Engineer: The target is prefoldin subunit alpha from Methanopyrus kandleri: MAEKKNEQEIQQELQRLIAEINRLQGQMEAINAQIDLIESSISELNRVEETLKGVKELEGDEEVLVPVGAQSFVRACVTDTERVIVGIGAGVAVERTIDEALESIDDQRQELEKARAEAQQKLQELAQELQEKQRKAQELAQQLEGAQRIAQQSGGG

The starting minibinder is: SRVSERYGILVIEFVIDDDDDDDYPSAAEQARQVRALLAAGHEAVVVIIGKNGREEDALRYALRLAKLLAAQ

Structure prediction before any mutation:
């Protein structure tokens, strides 16, 4: 009688823990996807920064190769090595000096690095919570198995 | 302002250059035009250029336009 009641309570708590574990795993997957997007954006900003620094050093009439797809290029000259057109979001771009653009890129990178750090911290917190709930679920599974063995010995004789 | 098409993208180039500023749309009017183009299936980029001391005005306009377009 008491063993059946405890067995049902253990089963119900185990089911609750499994549902929580699945929820935490889903949250962690979403945060990992967010981190991947942030890292891709940081990599893009780093590439733009390198390109703008290179443009700043060009000698007015130097030719560059502009990719046009299918491993193909056109030759071009950069006609303005002091001012560039940079995107500021939502499909809007504005003309800035290279130094102004580099400063804006530094600001954007700092915001992305902050967002990545916050997402990484949240991910670590969720991982700790997941590990604890997994440990508790394993303990409850062992308690349930033990209660079932005792009930069979008592009933089966 | 000028509109051209490059590589399948509509480029709306907008120059702010003199003391007479009433010849160009407000950021809100421009945002509505851009949304209509996007709804019609176009890809569009708006490029804002400030000249002759109007660089800060162009930046302010561009920031407001970006905020309005991002508000969807």

Analyst: All structures and binding outcomes here are computed predictions, not measurements.

Engineer: Take Val46Phe + Ile49Ser + Ala62Leu + Leu65Met. On the binder's third strand, Val46 makes backbone hydrogen bonds with target Gly91 and Ala93, and Ile49 touches target Glu95. On its second helix, Ala62 and Leu65 meet target Val94 and Val92, respectively.

Analyst: Predicted binding is far weaker, with no reliable pose. The larger Phe46 and Leu62 may crowd the interface, though no substitution is isolated.

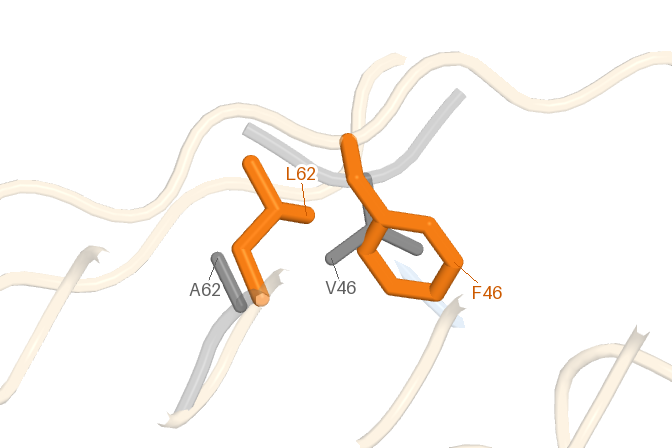
Val46Phe + Ala62Leu, with the parent overlaid on the new pose: old side chains are gray, new ones orange, and target residues, blue elsewhere, too distant to draw. Each close-up shows one of several predicted models, with close polar atoms joined by dashes; the text goes by what most predictions agree on, which may be fewer bonds.

Engineer: What about Val46Ile + Ile48Val + Glu55Asp? Like Val46, Ile48 pairs through its backbone, with target Ala93 and Glu95. Helical Glu55 has no steady contact.

Analyst: It ranks worse, and its placement is uncertain. The contacts don't explain why such conservative substitutions hurt.

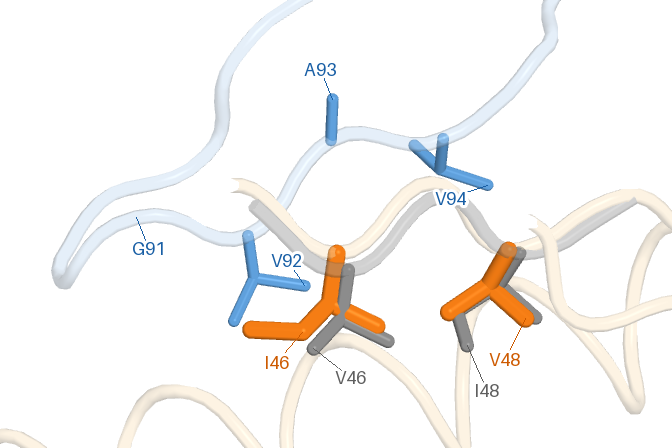
Ile48Val + Val46Ile beside target Gly91, Val92, Ala93 and Val94.

Engineer: And Val15Asp + Pro25Leu + Ile48Val + Leu63Glu? Besides strand-paired Ile48, only helical Leu63 engages the target, at Ile88.

Analyst: Predicted binding is essentially unchanged. Val48 keeps the pairing, while Glu63 only grazes target Ile88. Binder Leu59 replaces Ala62 against target Val94, perhaps compensating.

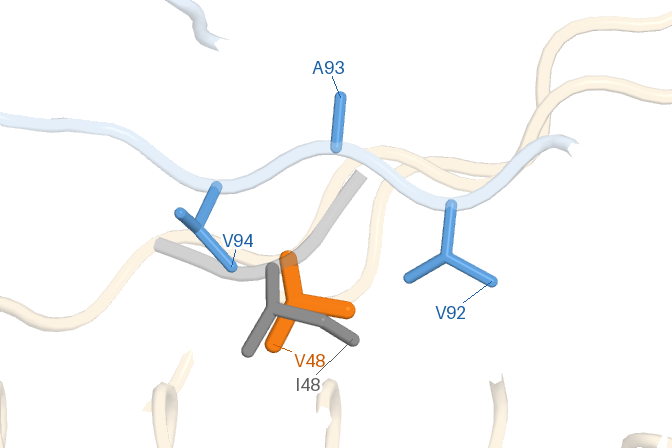
Ile48Val beside target Val92, Ala93 and Val94.

Engineer: Next is Gln33Arg + Val46Ile + Ile49Lys. Gln33, in the first helix, lacks a steady partner; Val46 pairs with the target strand, and Ile49 touches target Glu95.

Analyst: It underperforms in silico. Yet Ile46 adds packing against target Val92, Lys49 forms a salt bridge with target Glu95, and binder Tyr7 and Leu59 gain contacts. Those gains leave the result unexplained.

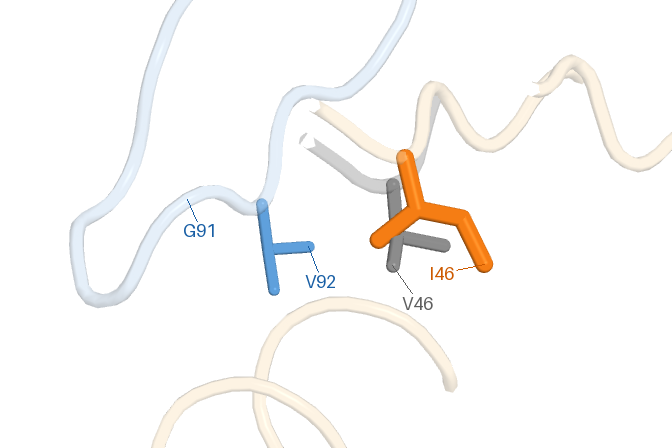
Val46Ile beside target Gly91 and Val92.

Engineer: How does Leu38Arg + Ala44Val fare? Leu38, in the first helix, has no steady contact, and strand residue Ala44 grazes target Gly91.

Analyst: It is a better predicted binder and becomes the parent. Arg38 hydrogen-bonds to the backbone of target Ala90, while Val44 still only brushes Gly91. A long hydrogen-bond donor plausibly suits that target loop, although the substitutions arrive together.

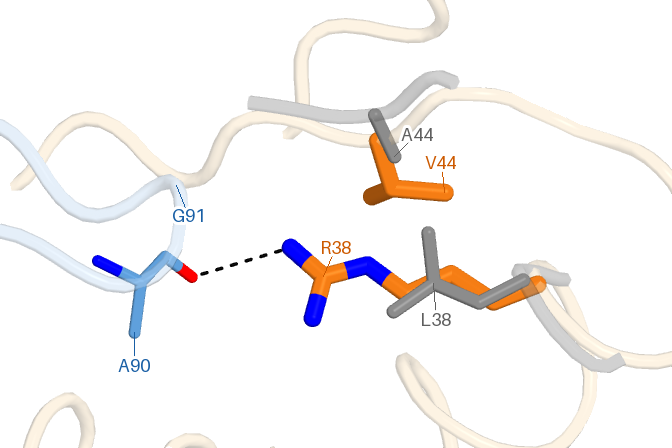
Leu38Arg + Ala44Val beside target Ala90 and Gly91.

Engineer: Consider Val46Phe + Val47Arg + Ile48Leu + Leu69Met. Val47, between the two pairing residues, rests against target Ile85. Helical Leu69 skims target Ala90 and Val92.

Analyst: This ranks far worse, without a dependable pose. Charge beside the target's hydrophobic Ile85 may be costly, as may losing beta-branched residues, which favor strands.

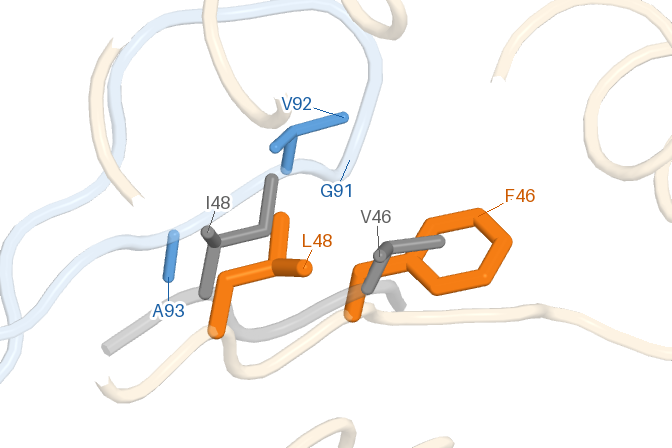
Ile48Leu + Val46Phe beside target Gly91, Val92 and Ala93.

Engineer: What of Val47Tyr + Ile48Tyr? Val47 meets target Ile85, and Ile48 pairs with target Ala93 and Glu95.

Analyst: The pair is predicted to weaken binding greatly, and no convincing complex emerges. Adjacent aromatic rings may be too bulky for this strand's surroundings.

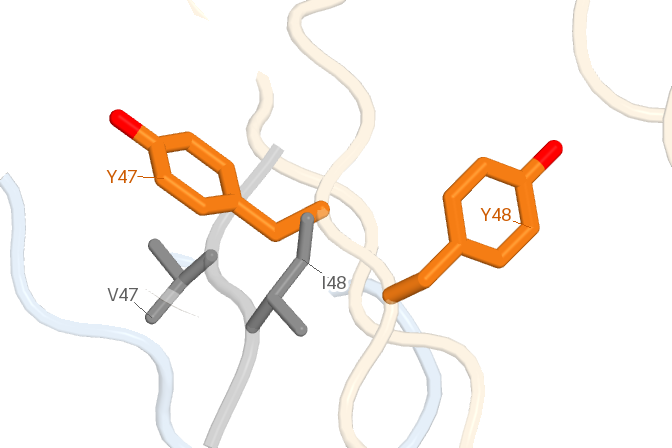
Ile48Tyr + Val47Tyr, with the parent overlaid on the new pose and no target residue close enough to draw.

Engineer: And Val44Leu + Val45Ser + Val46Tyr? The first two valines brush target Gly91, and Val46 bonds to its backbone and Ala93's.

Analyst: It is a poorer predicted binder, with no trustworthy placement. Replacing consecutive valines might destabilize the pairing strand.

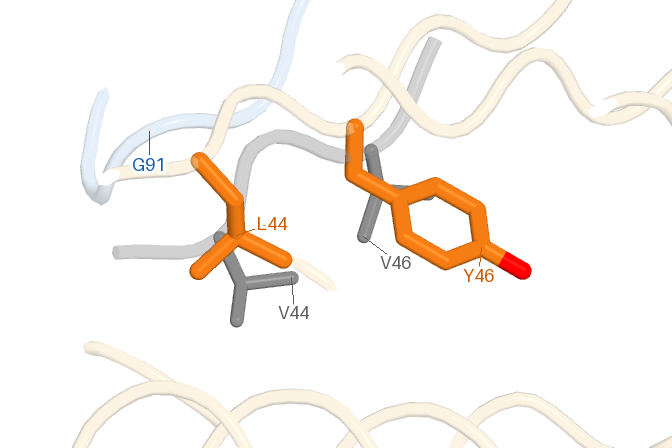
Val46Tyr + Val44Leu beside target Gly91.

Engineer: Now Val44Thr + Val46Asn + Val47Trp + Leu69Asn. Val46 supplies backbone pairing and Val47 contacts target Ile85; the others touch the target only lightly.

Analyst: It underperforms badly in silico, and the pose is unresolved. Asparagine's low strand preference and tryptophan's bulk are both plausible causes.

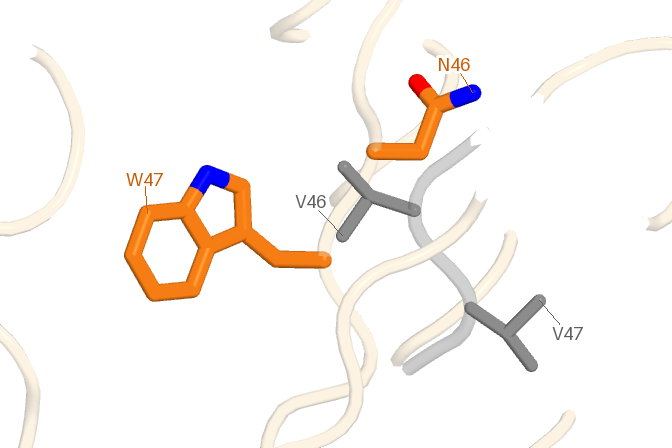
Val46Asn + Val47Trp, with the parent overlaid on the new pose and no target residue within drawing range.

Engineer: What about Arg6Ser + Tyr7Phe + Leu63Glu? Arg6, on the first strand, and loop residue Tyr7 lack steady contacts. Leu63 lies against target Ile88.

Analyst: It outperforms the parent in silico and replaces it. Phe7 settles against target Val68 and Val74, Ser6 stays unengaged, and Glu63 hardly reaches Ile88. Losing the hydroxyl may suit the ring to those hydrophobic valines, though that effect isn't isolated.

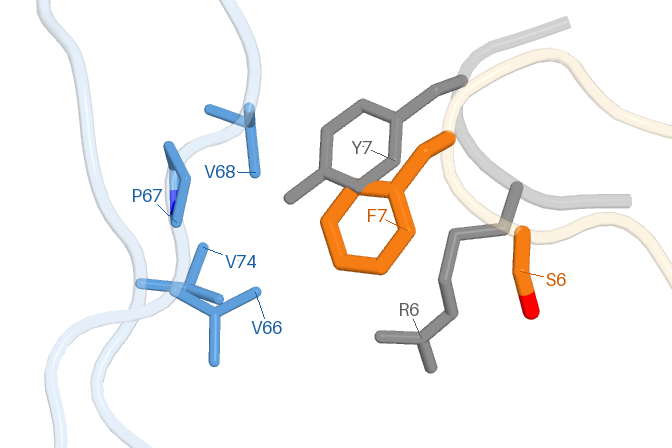
Tyr7Phe + Arg6Ser near target Val66, Pro67, Val68 and Val74, with the parent overlaid on the new pose.

Engineer: And Ile48Val + Lys51Arg? Ile48 pairs with target Ala93 and Glu95, while Lys51, further along the strand, has no steady partner.

Analyst: It ranks about level. The pairing persists, and Arg51 forms a salt bridge with target Glu95 but also approaches target Arg83. Attraction and repulsion may cancel.

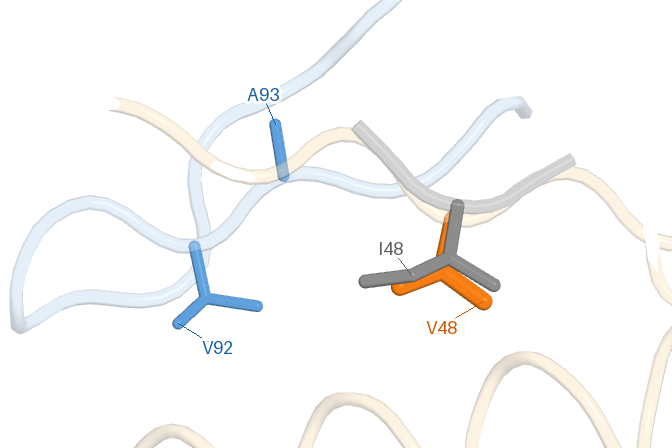
Ile48Val beside target Val92 and Ala93.

Engineer: Take Gly50Tyr + Ala58Ile + Leu59Ser + Leu65Met. Strand residue Gly50 skims target Glu95. On the helix, Ala58 and Leu59 graze target Val94, and Leu65 presses against target Val92.

Analyst: Predicted binding is much weaker. Tyr50 and Ile58 make only glancing contacts, and Met65 loosens from Val92. Ser59 hydrogen-bonds to target Arg96, but binder Glu55 now meets target Glu100. Poorer hydrophobic packing and charge repulsion could both contribute.

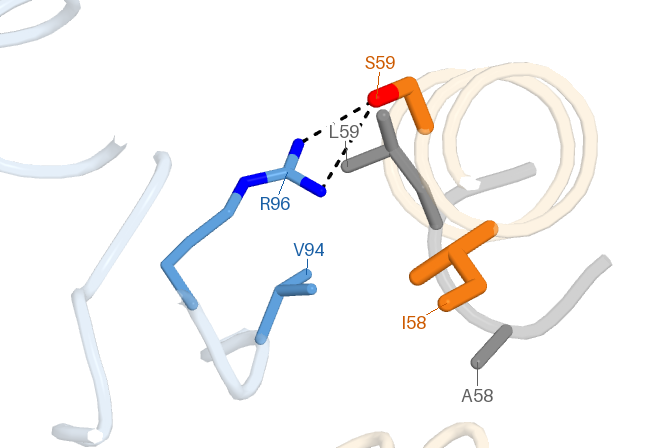
Leu59Ser + Ala58Ile beside target Val94 and Arg96.

Engineer: How about Phe7Leu + Glu13Asp + Val46Ile + Glu55Asp? Phe7 contacts target Val68 and Val74, Val46 is strand-paired, and neither glutamate has a steady target partner.

Analyst: The ranking hardly moves. Leu7 loses the ring's contacts, while Ile46 gains target Val92. Asp13 stays unengaged; Asp55 forms a salt bridge with target Arg83 but nears target Glu100. Gains may offset losses.

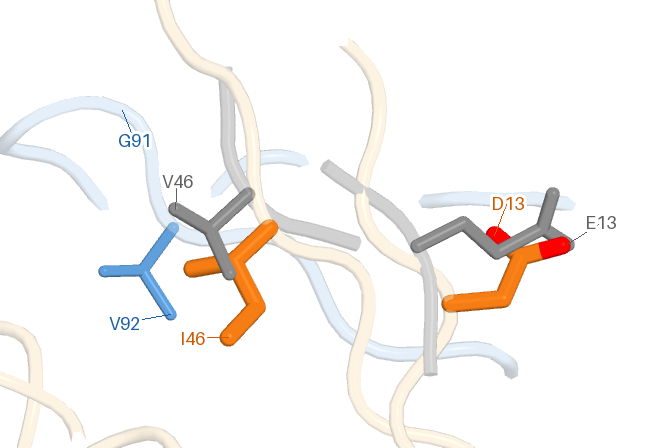
Val46Ile + Glu13Asp, with target Gly91 and Val92.

Engineer: And Phe7Leu + Arg32Ala + Val46Ile + Ile48Val? That changes the same ring, both pairing residues and helical Arg32, which has no steady contact.

Analyst: Predicted binding stays similar. Leu7 retains target Val68 alone, and Val48 pairs only with target Ala93. New packing by binder Ile46 and Val47, against target Val92 and Ala93, may compensate.

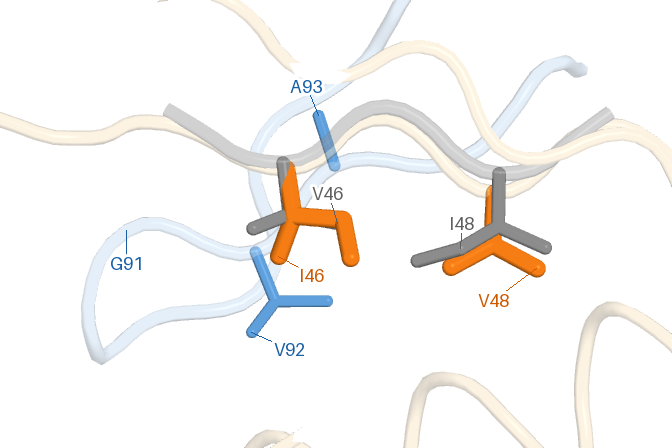
Val46Ile + Ile48Val beside target Gly91, Val92 and Ala93.

Engineer: Consider Arg38Leu + Ala62Phe. Arg38 bonds to target Ala90, and Ala62 lightly touches target Ile88, Val92 and Val94.

Analyst: It is a far poorer predicted binder, lacking a reliable pose. Leucine's side chain cannot donate that hydrogen bond, but the starting design docks with Leu38, so crowding by Phe62 is also suspect.

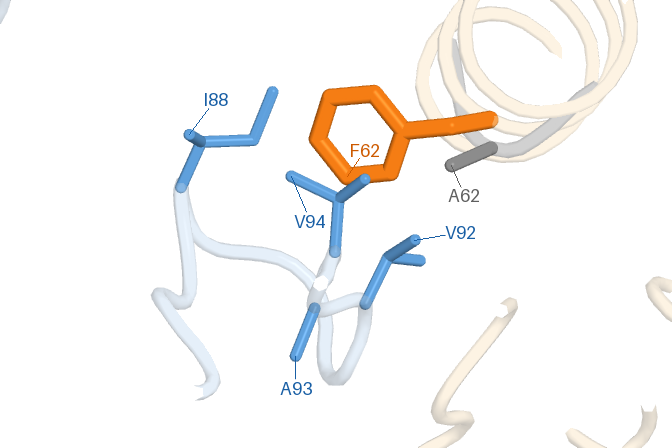
Ala62Phe beside target Ile88, Val92, Ala93 and Val94.

Engineer: What of Asp19Glu + Val45Leu + Ile48Val + Lys67Arg? Val45 brushes target Gly91, and Ile48 pairs with target Ala93 and Glu95. Loop Asp19 and helical Lys67 lack steady contacts.

Analyst: It ranks slightly better and becomes the parent. Leu45 rests against Gly91, Val48 pairs only with Ala93, and the others remain unengaged. Leucine's longer reach toward the target loop may explain the small gain.

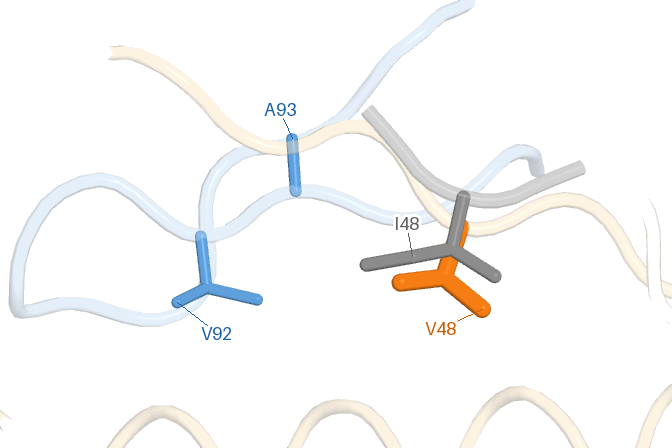
Ile48Val beside target Val92 and Ala93.

Engineer: And Arg2Ser + Val46Ile + Glu55Asp + Ala66Arg? Helical Ala66 contacts target Val92, Val46 is strand-paired, and the others have no steady partner.

Analyst: Predicted binding is about the same, so the parent stays. Arg66 lies along target Ile88, Gly89 and Val92, Asp55 forms a salt bridge with target Arg83, and binder Ile46 and Val47 add packing. Why these bring no benefit is unclear.

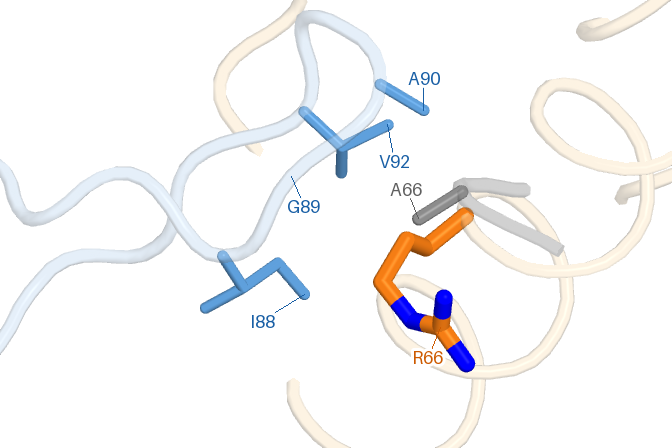
Ala66Arg beside target Ile88, Gly89, Ala90 and Val92.

Engineer: Which design is best overall?

Analyst: The one carrying Arg6Ser + Tyr7Phe + Asp19Glu + Leu38Arg + Ala44Val + Val45Leu + Ile48Val + Leu63Glu + Lys67Arg. It ranks far better than the start, with a moderately confident predicted interface. Its sequence is: SRVSESFGILVIEFVIDDEDDDDYPSAAEQARQVRALRAAGHEVLVVVIGKNGREEDALRYAERLARLLAAQ

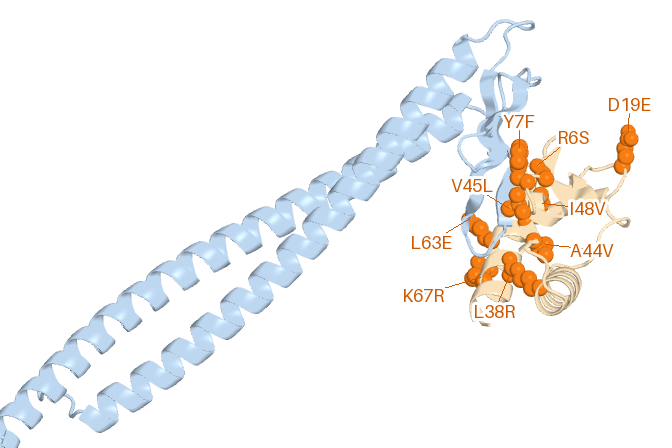
The final complex, with the target pale blue, the binder pale orange and side chains differing from the start as orange spheres.

Engineer: What does this target want from a binder?

Analyst: The predictions favor a strand whose positions 46 and 48 pair with the target backbone at Gly91 and Ala93. Valine or isoleucine can serve at both, depending on context. Alongside, binder Val47 and Ile49 meet target Ile85 and Glu95, while helical Leu59, Leu65 and Ala66 cover target Val94 and Val92.

Around that core, they favor Phe7 against target Val66 and Val68, Arg38 donating a hydrogen bond to target Ala90 and, tentatively, Leu45 against target Gly91.

They disfavor designs with aromatics at binder positions 46 to 48, charge at 47 or bulk at 62, though these all come in combinations. Added salt bridges bring no clear predicted gain.